The binder covers a patch of a Veillonellaceae glutaredoxin where several loops meet the face of a helix. The patch has a largely nonpolar centre, with exposed backbone and charged side chains at its edges.

Target sequence: MKLYVSHLCPECPPVLELIKEKGLNIPVVNITGSMPELKEFLHLRDTRPEFDSRRAGGYVGVPGLVTDEDTILFDEDLKKYLEAK

Starting minibinder, 92 residues: QELYSLEESEKFIDVIASMIKDWGVVFFDELFEMLEEIIRNAKDPEEVAKRVIRAFGKVLKDKEARKLFKKRMKKIIKDNPEAKKLLDEEFQ

The predicted pose of the binder on its target:
Amino acid sequence: MKLYVSHLCPECPPVLELIKEKGLNIPVVNITGSMPELKEFLHLRDTRPEFDSRRAGGYVGVPGLVTDEDTILFDEDLKKYLEAK
Amino acid sequence: QELYSLEESEKFIDVIASMIKDWGVVFFDELFEMLEEIIRNAKDPEEVAKRVIRAFGKVLKDKEARKLFKKRMKKIIKDNPEAKKLLDEEFQ
């Protein structure tokens, strides 16, 4: 699993708190923390079809979770996946 | 140190402009640090600066945010007369 967030994103703190509460050790990429982290995220955002509607709508696409099954989840689907761990 | 291609720079600009649309303008200082790094490390800093100006001219609606952007961008583009002209036109 890998979680993409931004420290500027208002929807990200609840997800980070959920991970902490469940004691999950998930790698976190802060897309606004460094240019290498932004580049990693943009490679994903630009190539993965799960981002199509977000790119088209002008949304950033965080928080975004890359699952162990190599899918990308957002919003309630992301939270449900983490809750089940 | 690798310089950013124009294509790469446009992708950076697009997502940063999306942050303004998605989260608002409260994080302006942090976003300007990223914009300055993108321009400074671009293969074509003059062209990238102009593209930043155009993109932000479309997304910044608040008068105070536009005024702050113009002030900060003037410092970044001080040696770029085409970008200065564009900034004055887009951010009257």

All structures and changes in binding described here are computed predictions, not experimental observations.

The binder's first helix makes most of the starting interface. Its F12 and V15 lie against the target helix, M19 and W23 sit among the target loops, and K11 and D14 form salt bridges with target D46 and R45.

## Mutant 1

D22Q scores above the starting design and is carried forward. Like the aspartate, this first-helix glutamine rests against target Y59 and hydrogen bonds to the backbone of target V60. A neutral amide may be cheaper to shield from water here than a charged carboxylate.

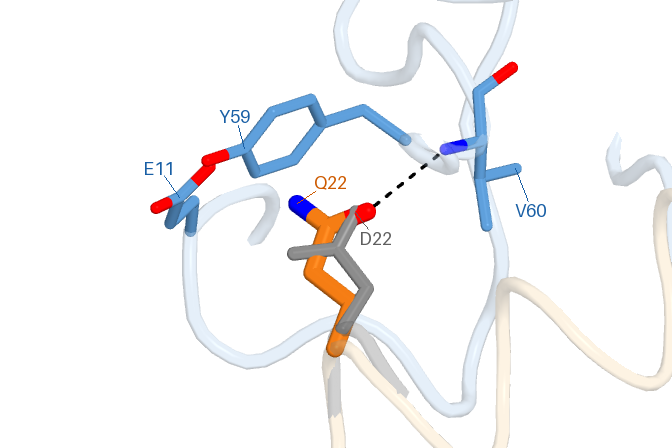
D22Q near target E11, Y59 and V60, with the old side chain gray, the new one orange and target residues blue. Only one of the repeated predictions is pictured each time, with dashes for its possible hydrogen bonds; the text counts only contacts that most of the models share.

## Mutant 2

F27H is expected to help, and joins Q22 in the best design so far. Either ring reaches target L8 from the loop after the binder's first helix, so the contacts do not explain the gain.

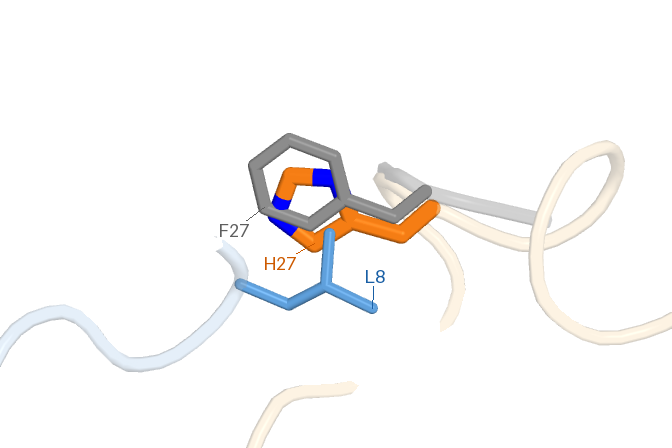
F27H beside target L8.

## Mutant 3

F12A+S18G+M19W+I38R scores far below the best design so far, with no reliable placement on the target. Alanine removes the ring that lay against target M35, L38, K39 and L42, while tryptophan may crowd the space by target I31 and T32. Neither can be blamed individually.

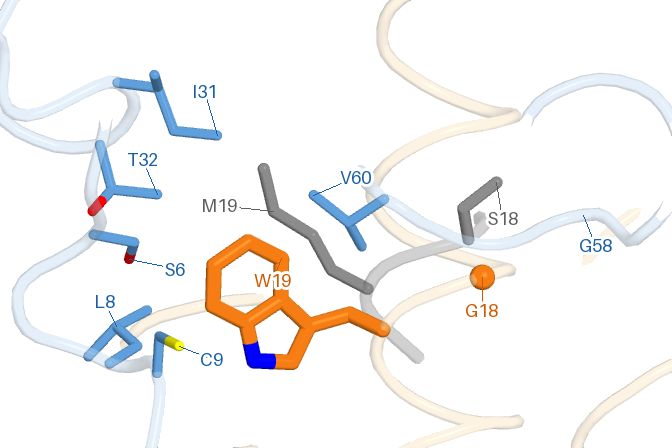
M19W and S18G near target I31, T32, G58 and V60.

## Mutant 4

K11H+D14Y+S18W+H27E is expected to hurt badly. The salt bridge to target D46 becomes a hydrogen bond, and the one to target R45 disappears. Binder W18 leans on target R45 and G58 but lacks serine's backbone hydrogen bond. These polar losses may add up.

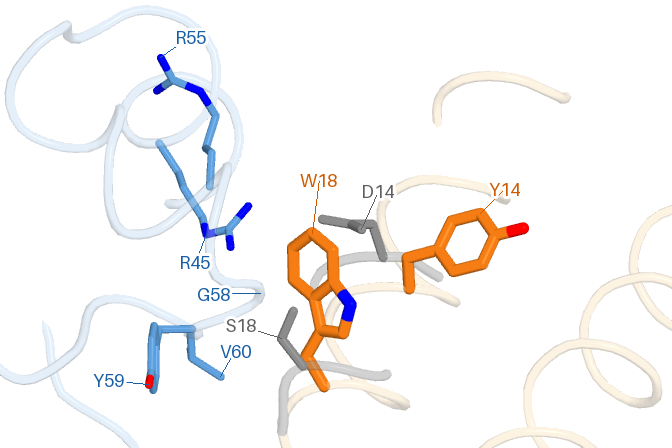
S18W and D14Y near target R45, G58 and Y59.

## Mutant 5

Y4V+S18N+M19V+E30M scores far below the best design so far, and its bound position is uncertain. The short valines may fail to reach target M35, previously met by binder Y4, and target I31 and T32, previously met by binder M19.

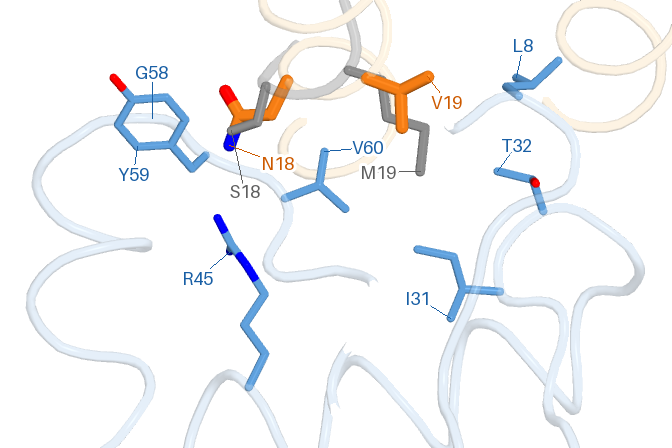
S18N and M19V near target I31, T32, G58 and V60.

## Mutant 6

M19R+Q22M+E30V+E37S is expected to hurt severely. No dependable complex emerges. One possible cause is arginine bringing a charge to where methionine touched the nonpolar target residues I31 and V60.

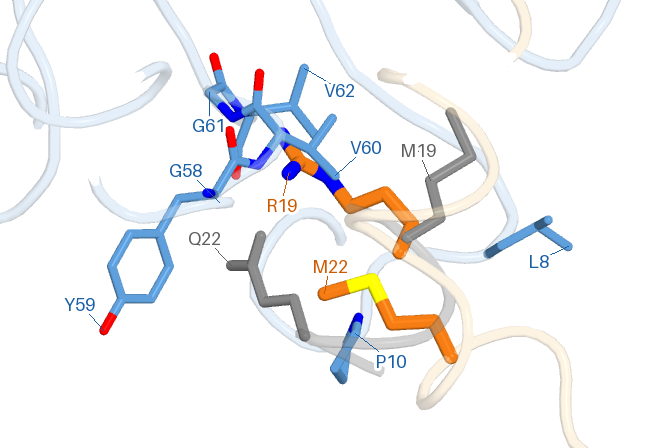
Q22M and M19R, overlaid on the earlier design's pose, near target L8, Y59 and V60.

## Mutant 7

K11R scores about level with the best design so far and is not kept. Arginine preserves lysine's packing and salt bridge with target D46, suggesting that either positive side chain serves.

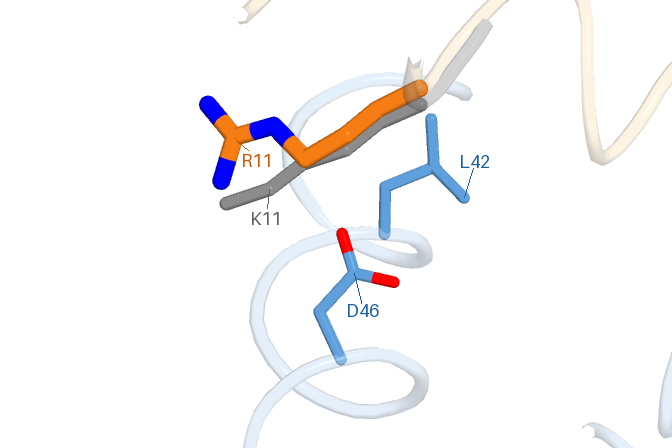
K11R beside target L42 and D46.

## Mutant 8

F12L+V15A+W23Y+E37V is expected to hurt greatly. The smaller first-helix side chains each reach less surface: L12 loses target M35 and L42, A15 loses target L38 and R45, and Y23 loses target S6 and V62. Thinner packing across the centre is the likely cost.

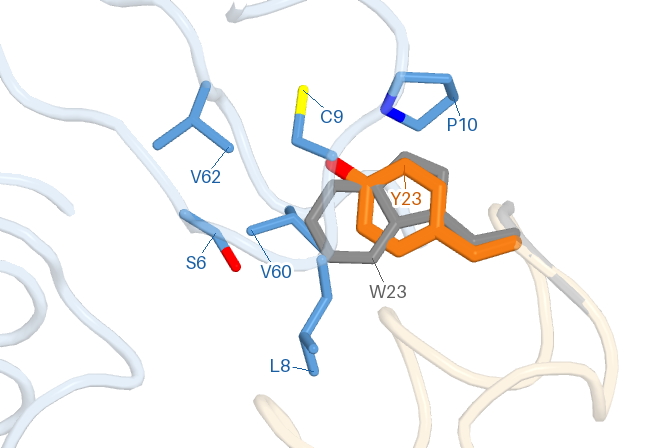
W23Y among target S6, L8, C9, P10, V60 and V62.

## Mutant 9

W23F scores below the best design so far. Phenylalanine still meets target L8, C9, P10 and V60 but, like tyrosine, misses S6 and V62. This single mutation suggests that tryptophan's larger ring system is needed to span these target loops.

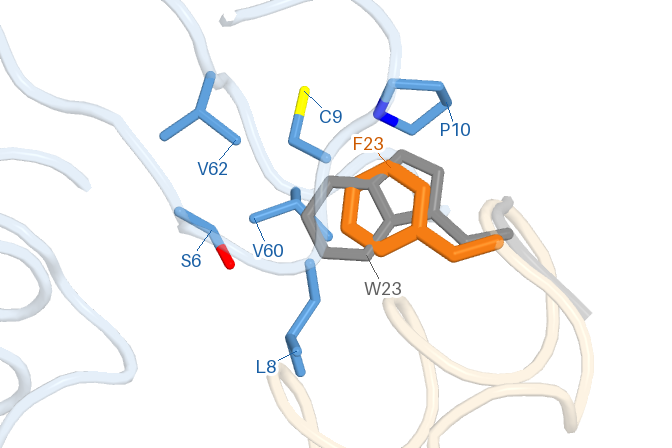
W23F among target S6, L8, C9, P10, V60 and V62.

## Mutant 10

D14E+V15I+M19I+H27Q is expected to hurt. Binder E14 and Q27 keep their predecessors' contacts, and I15 adds target V60. Binder I19, however, loses target I31 and T32, perhaps because a branched side chain lacks methionine's reach. Contacts with target K39 and G57 also vanish, leaving the cause unresolved.

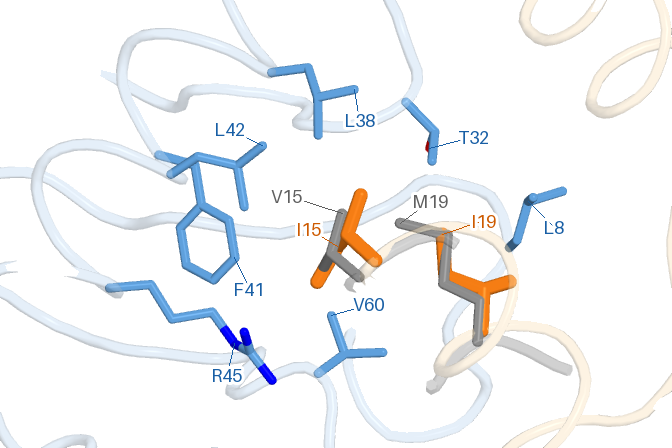
V15I and M19I near target T32, L38, L42, R45 and V60.

## Mutant 11

E82K is expected to make little difference and is dropped. Neither side chain engages the target steadily from the binder's fifth helix, which probably explains why reversing the charge is tolerated.

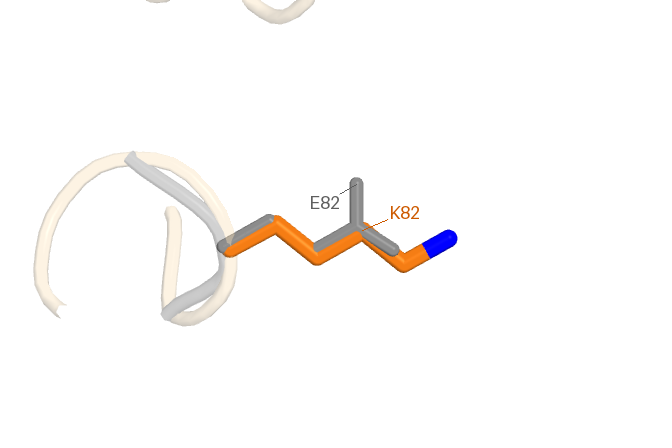
E82K, with no target residue near enough to draw.

## Mutant 12

K71R scores on a par with the best design so far, which stays unchanged. This fourth-helix position keeps its positive charge and has no stable target contact before or after.

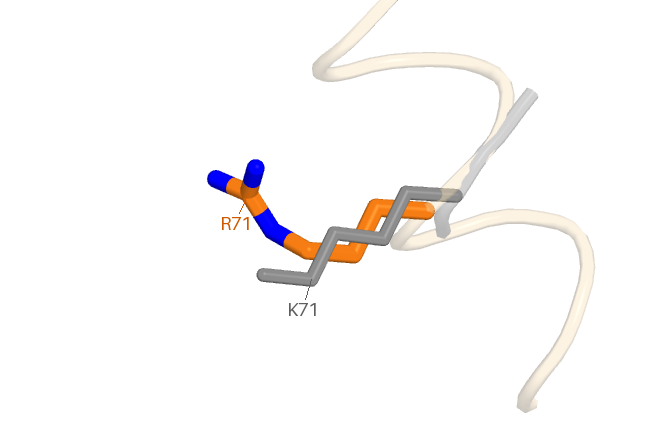
K71R, with no target residue close enough to show.

## Mutant 13

M19Y scores below the best design so far. Tyrosine gives up target I31, T32 and V60, instead touching target L8 and hydrogen bonding to its backbone. Nearby, binder W23 trades target S6 and L8 for target E11. The rigid ring seems to fit methionine's space poorly and to disturb its neighbour.

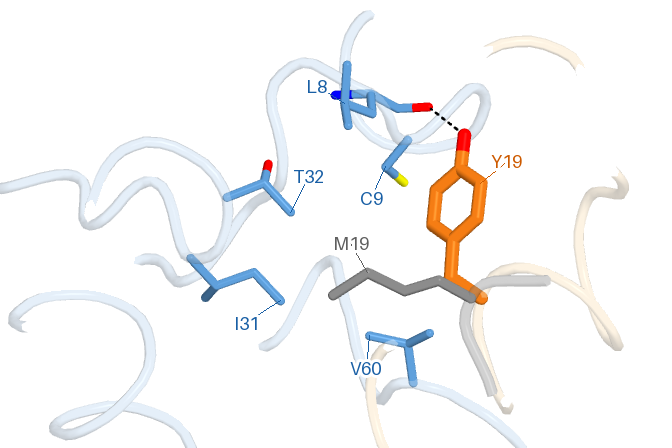
M19Y near target L8, I31, T32 and V60.

## Mutant 14

E8A+E30Q+E37N+I38F is expected to hurt considerably. Alanine removes the salt bridge to target K39. On the binder's second helix, Q30 keeps only its hydrogen bond to target H7, N37 lets go of target M35, and F38 merely grazes that methionine. A looser hold on the target helix may outweigh a new hydrogen bond between binder S18 and target R45.

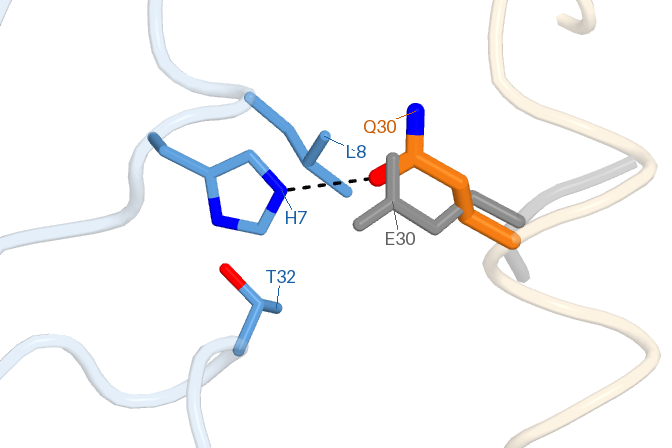
E30Q near target H7, L8 and T32.

## Mutant 15

With E8I+S18K+M19F+E30N, the binder scores far below the best design so far. It cannot be placed reliably, so its new contacts are unknown. Removing the charge that paired with target K39 and putting a ring at binder position 19 could both contribute.

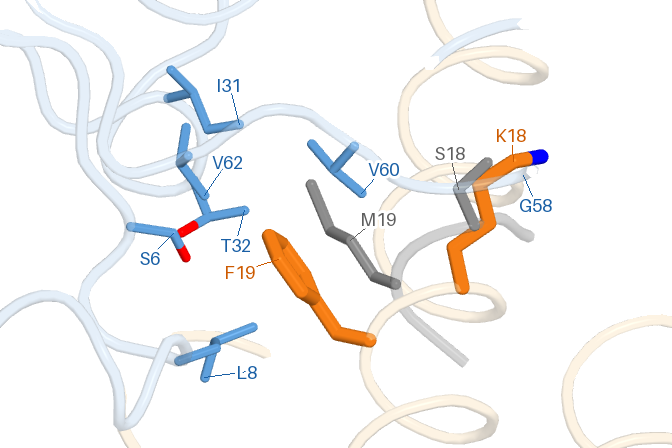
M19F and S18K near target I31, T32, G58 and V60.

## Mutant 16

Y4I+K11N+S18Y+E30S is expected to hurt substantially. Binder I4 only brushes target M35, N11 replaces the salt bridge to target D46 with a hydrogen bond, and S30 loses target H7. Binder Y18 touches target G58 but leaves Y59 and V60. The penalty plausibly reflects losses all around the rim.

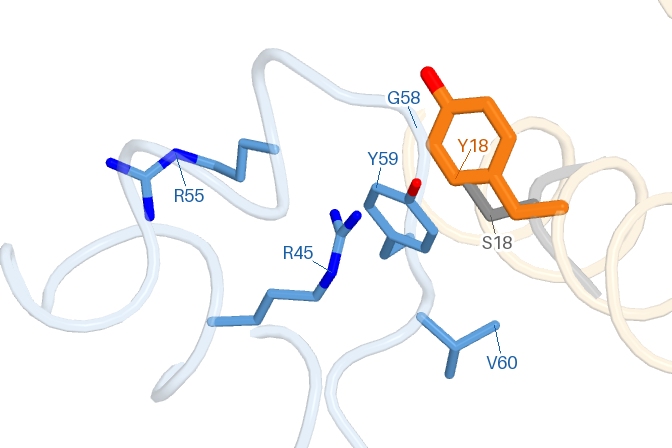
S18Y near target R45, G58, Y59 and V60.

## Mutant 17

S18A scores about the same as the best design so far and is not adopted. Alanine cannot make serine's hydrogen bond to the backbone of target G58, yet still sits against target Y59 and V60. That bond therefore appears dispensable.

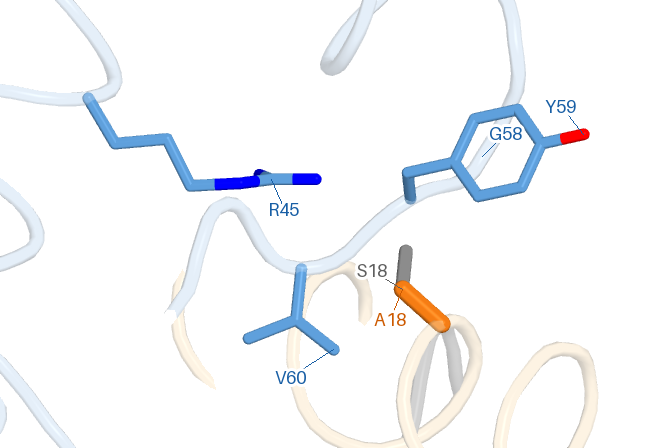
S18A beside target G58, Y59 and V60.

## Mutant 18

F12M+I16L+S18V+E30H scores above the best design so far and is kept. Binder V18 lays a compact nonpolar side chain against target G58, Y59 and V60. Binder H30 touches target H7 and L8, and its hydrogen bond goes to the backbone of target T32 rather than to H7. Binder M12 retains target M35, L38 and L42 but not K39, while L16, like the isoleucine before it, has no lasting target contact.

A closer fit to the loops may offset losing the D14 salt bridge to target R45 and the hydrogen bonds to target G57 and G58, but no one mutation can be credited.

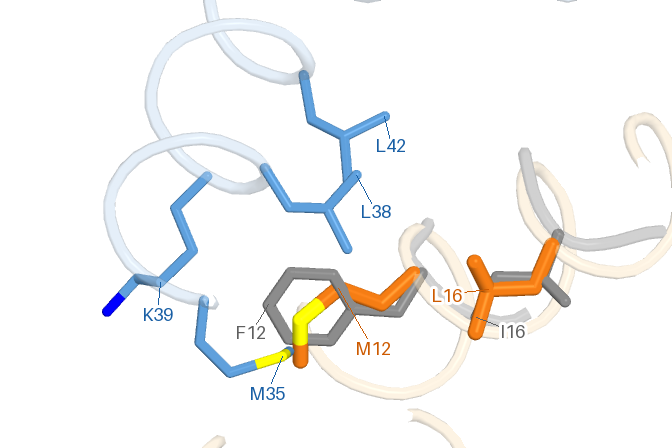
F12M and I16L near target M35, L38, K39 and L42.

## The resulting design

The best design overall is mutant 18, which carries F12M+I16L+S18V+D22Q+F27H+E30H. It scores far above the start, and its interface is predicted with confidence.

Final sequence: QELYSLEESEKMIDVLAVMIKQWGVVHFDHLFEMLEEIIRNAKDPEEVAKRVIRAFGKVLKDKEARKLFKKRMKKIIKDNPEAKKLLDEEFQ

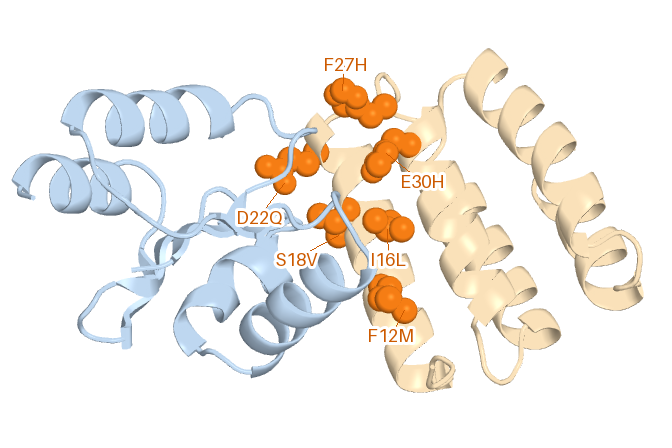
The final complex, with the target pale blue, the binder pale orange and side chains that differ from the start as orange spheres.

## What this target wants

The predictions favor a nonpolar core on the binder's first helix: tryptophan at 23 to span the target loops from S6 to V62, and flexible methionine at 19 against target I31, T32 and V60. Single mutations support both, as well as glutamine over aspartate at binder position 22 and histidine over phenylalanine at 27.

Evidence from combined mutations is less certain. It points to methionine or phenylalanine at binder position 12, valine at 15, a compact residue at 18, and a hydrogen-bonding side chain such as histidine at 30. At the rim, the better-scoring designs pair binder E8 with target K39 and a positive residue at 11 with target D46, while binder E37 and I38 cover target M35.

The predictions argue against smaller rings at binder position 23 and aromatic or branched replacements at 19, and more tentatively against bulky residues at 18 or stripping several rim contacts at once. The mutations tried away from the interface, at 71 and 82, bring no expected benefit.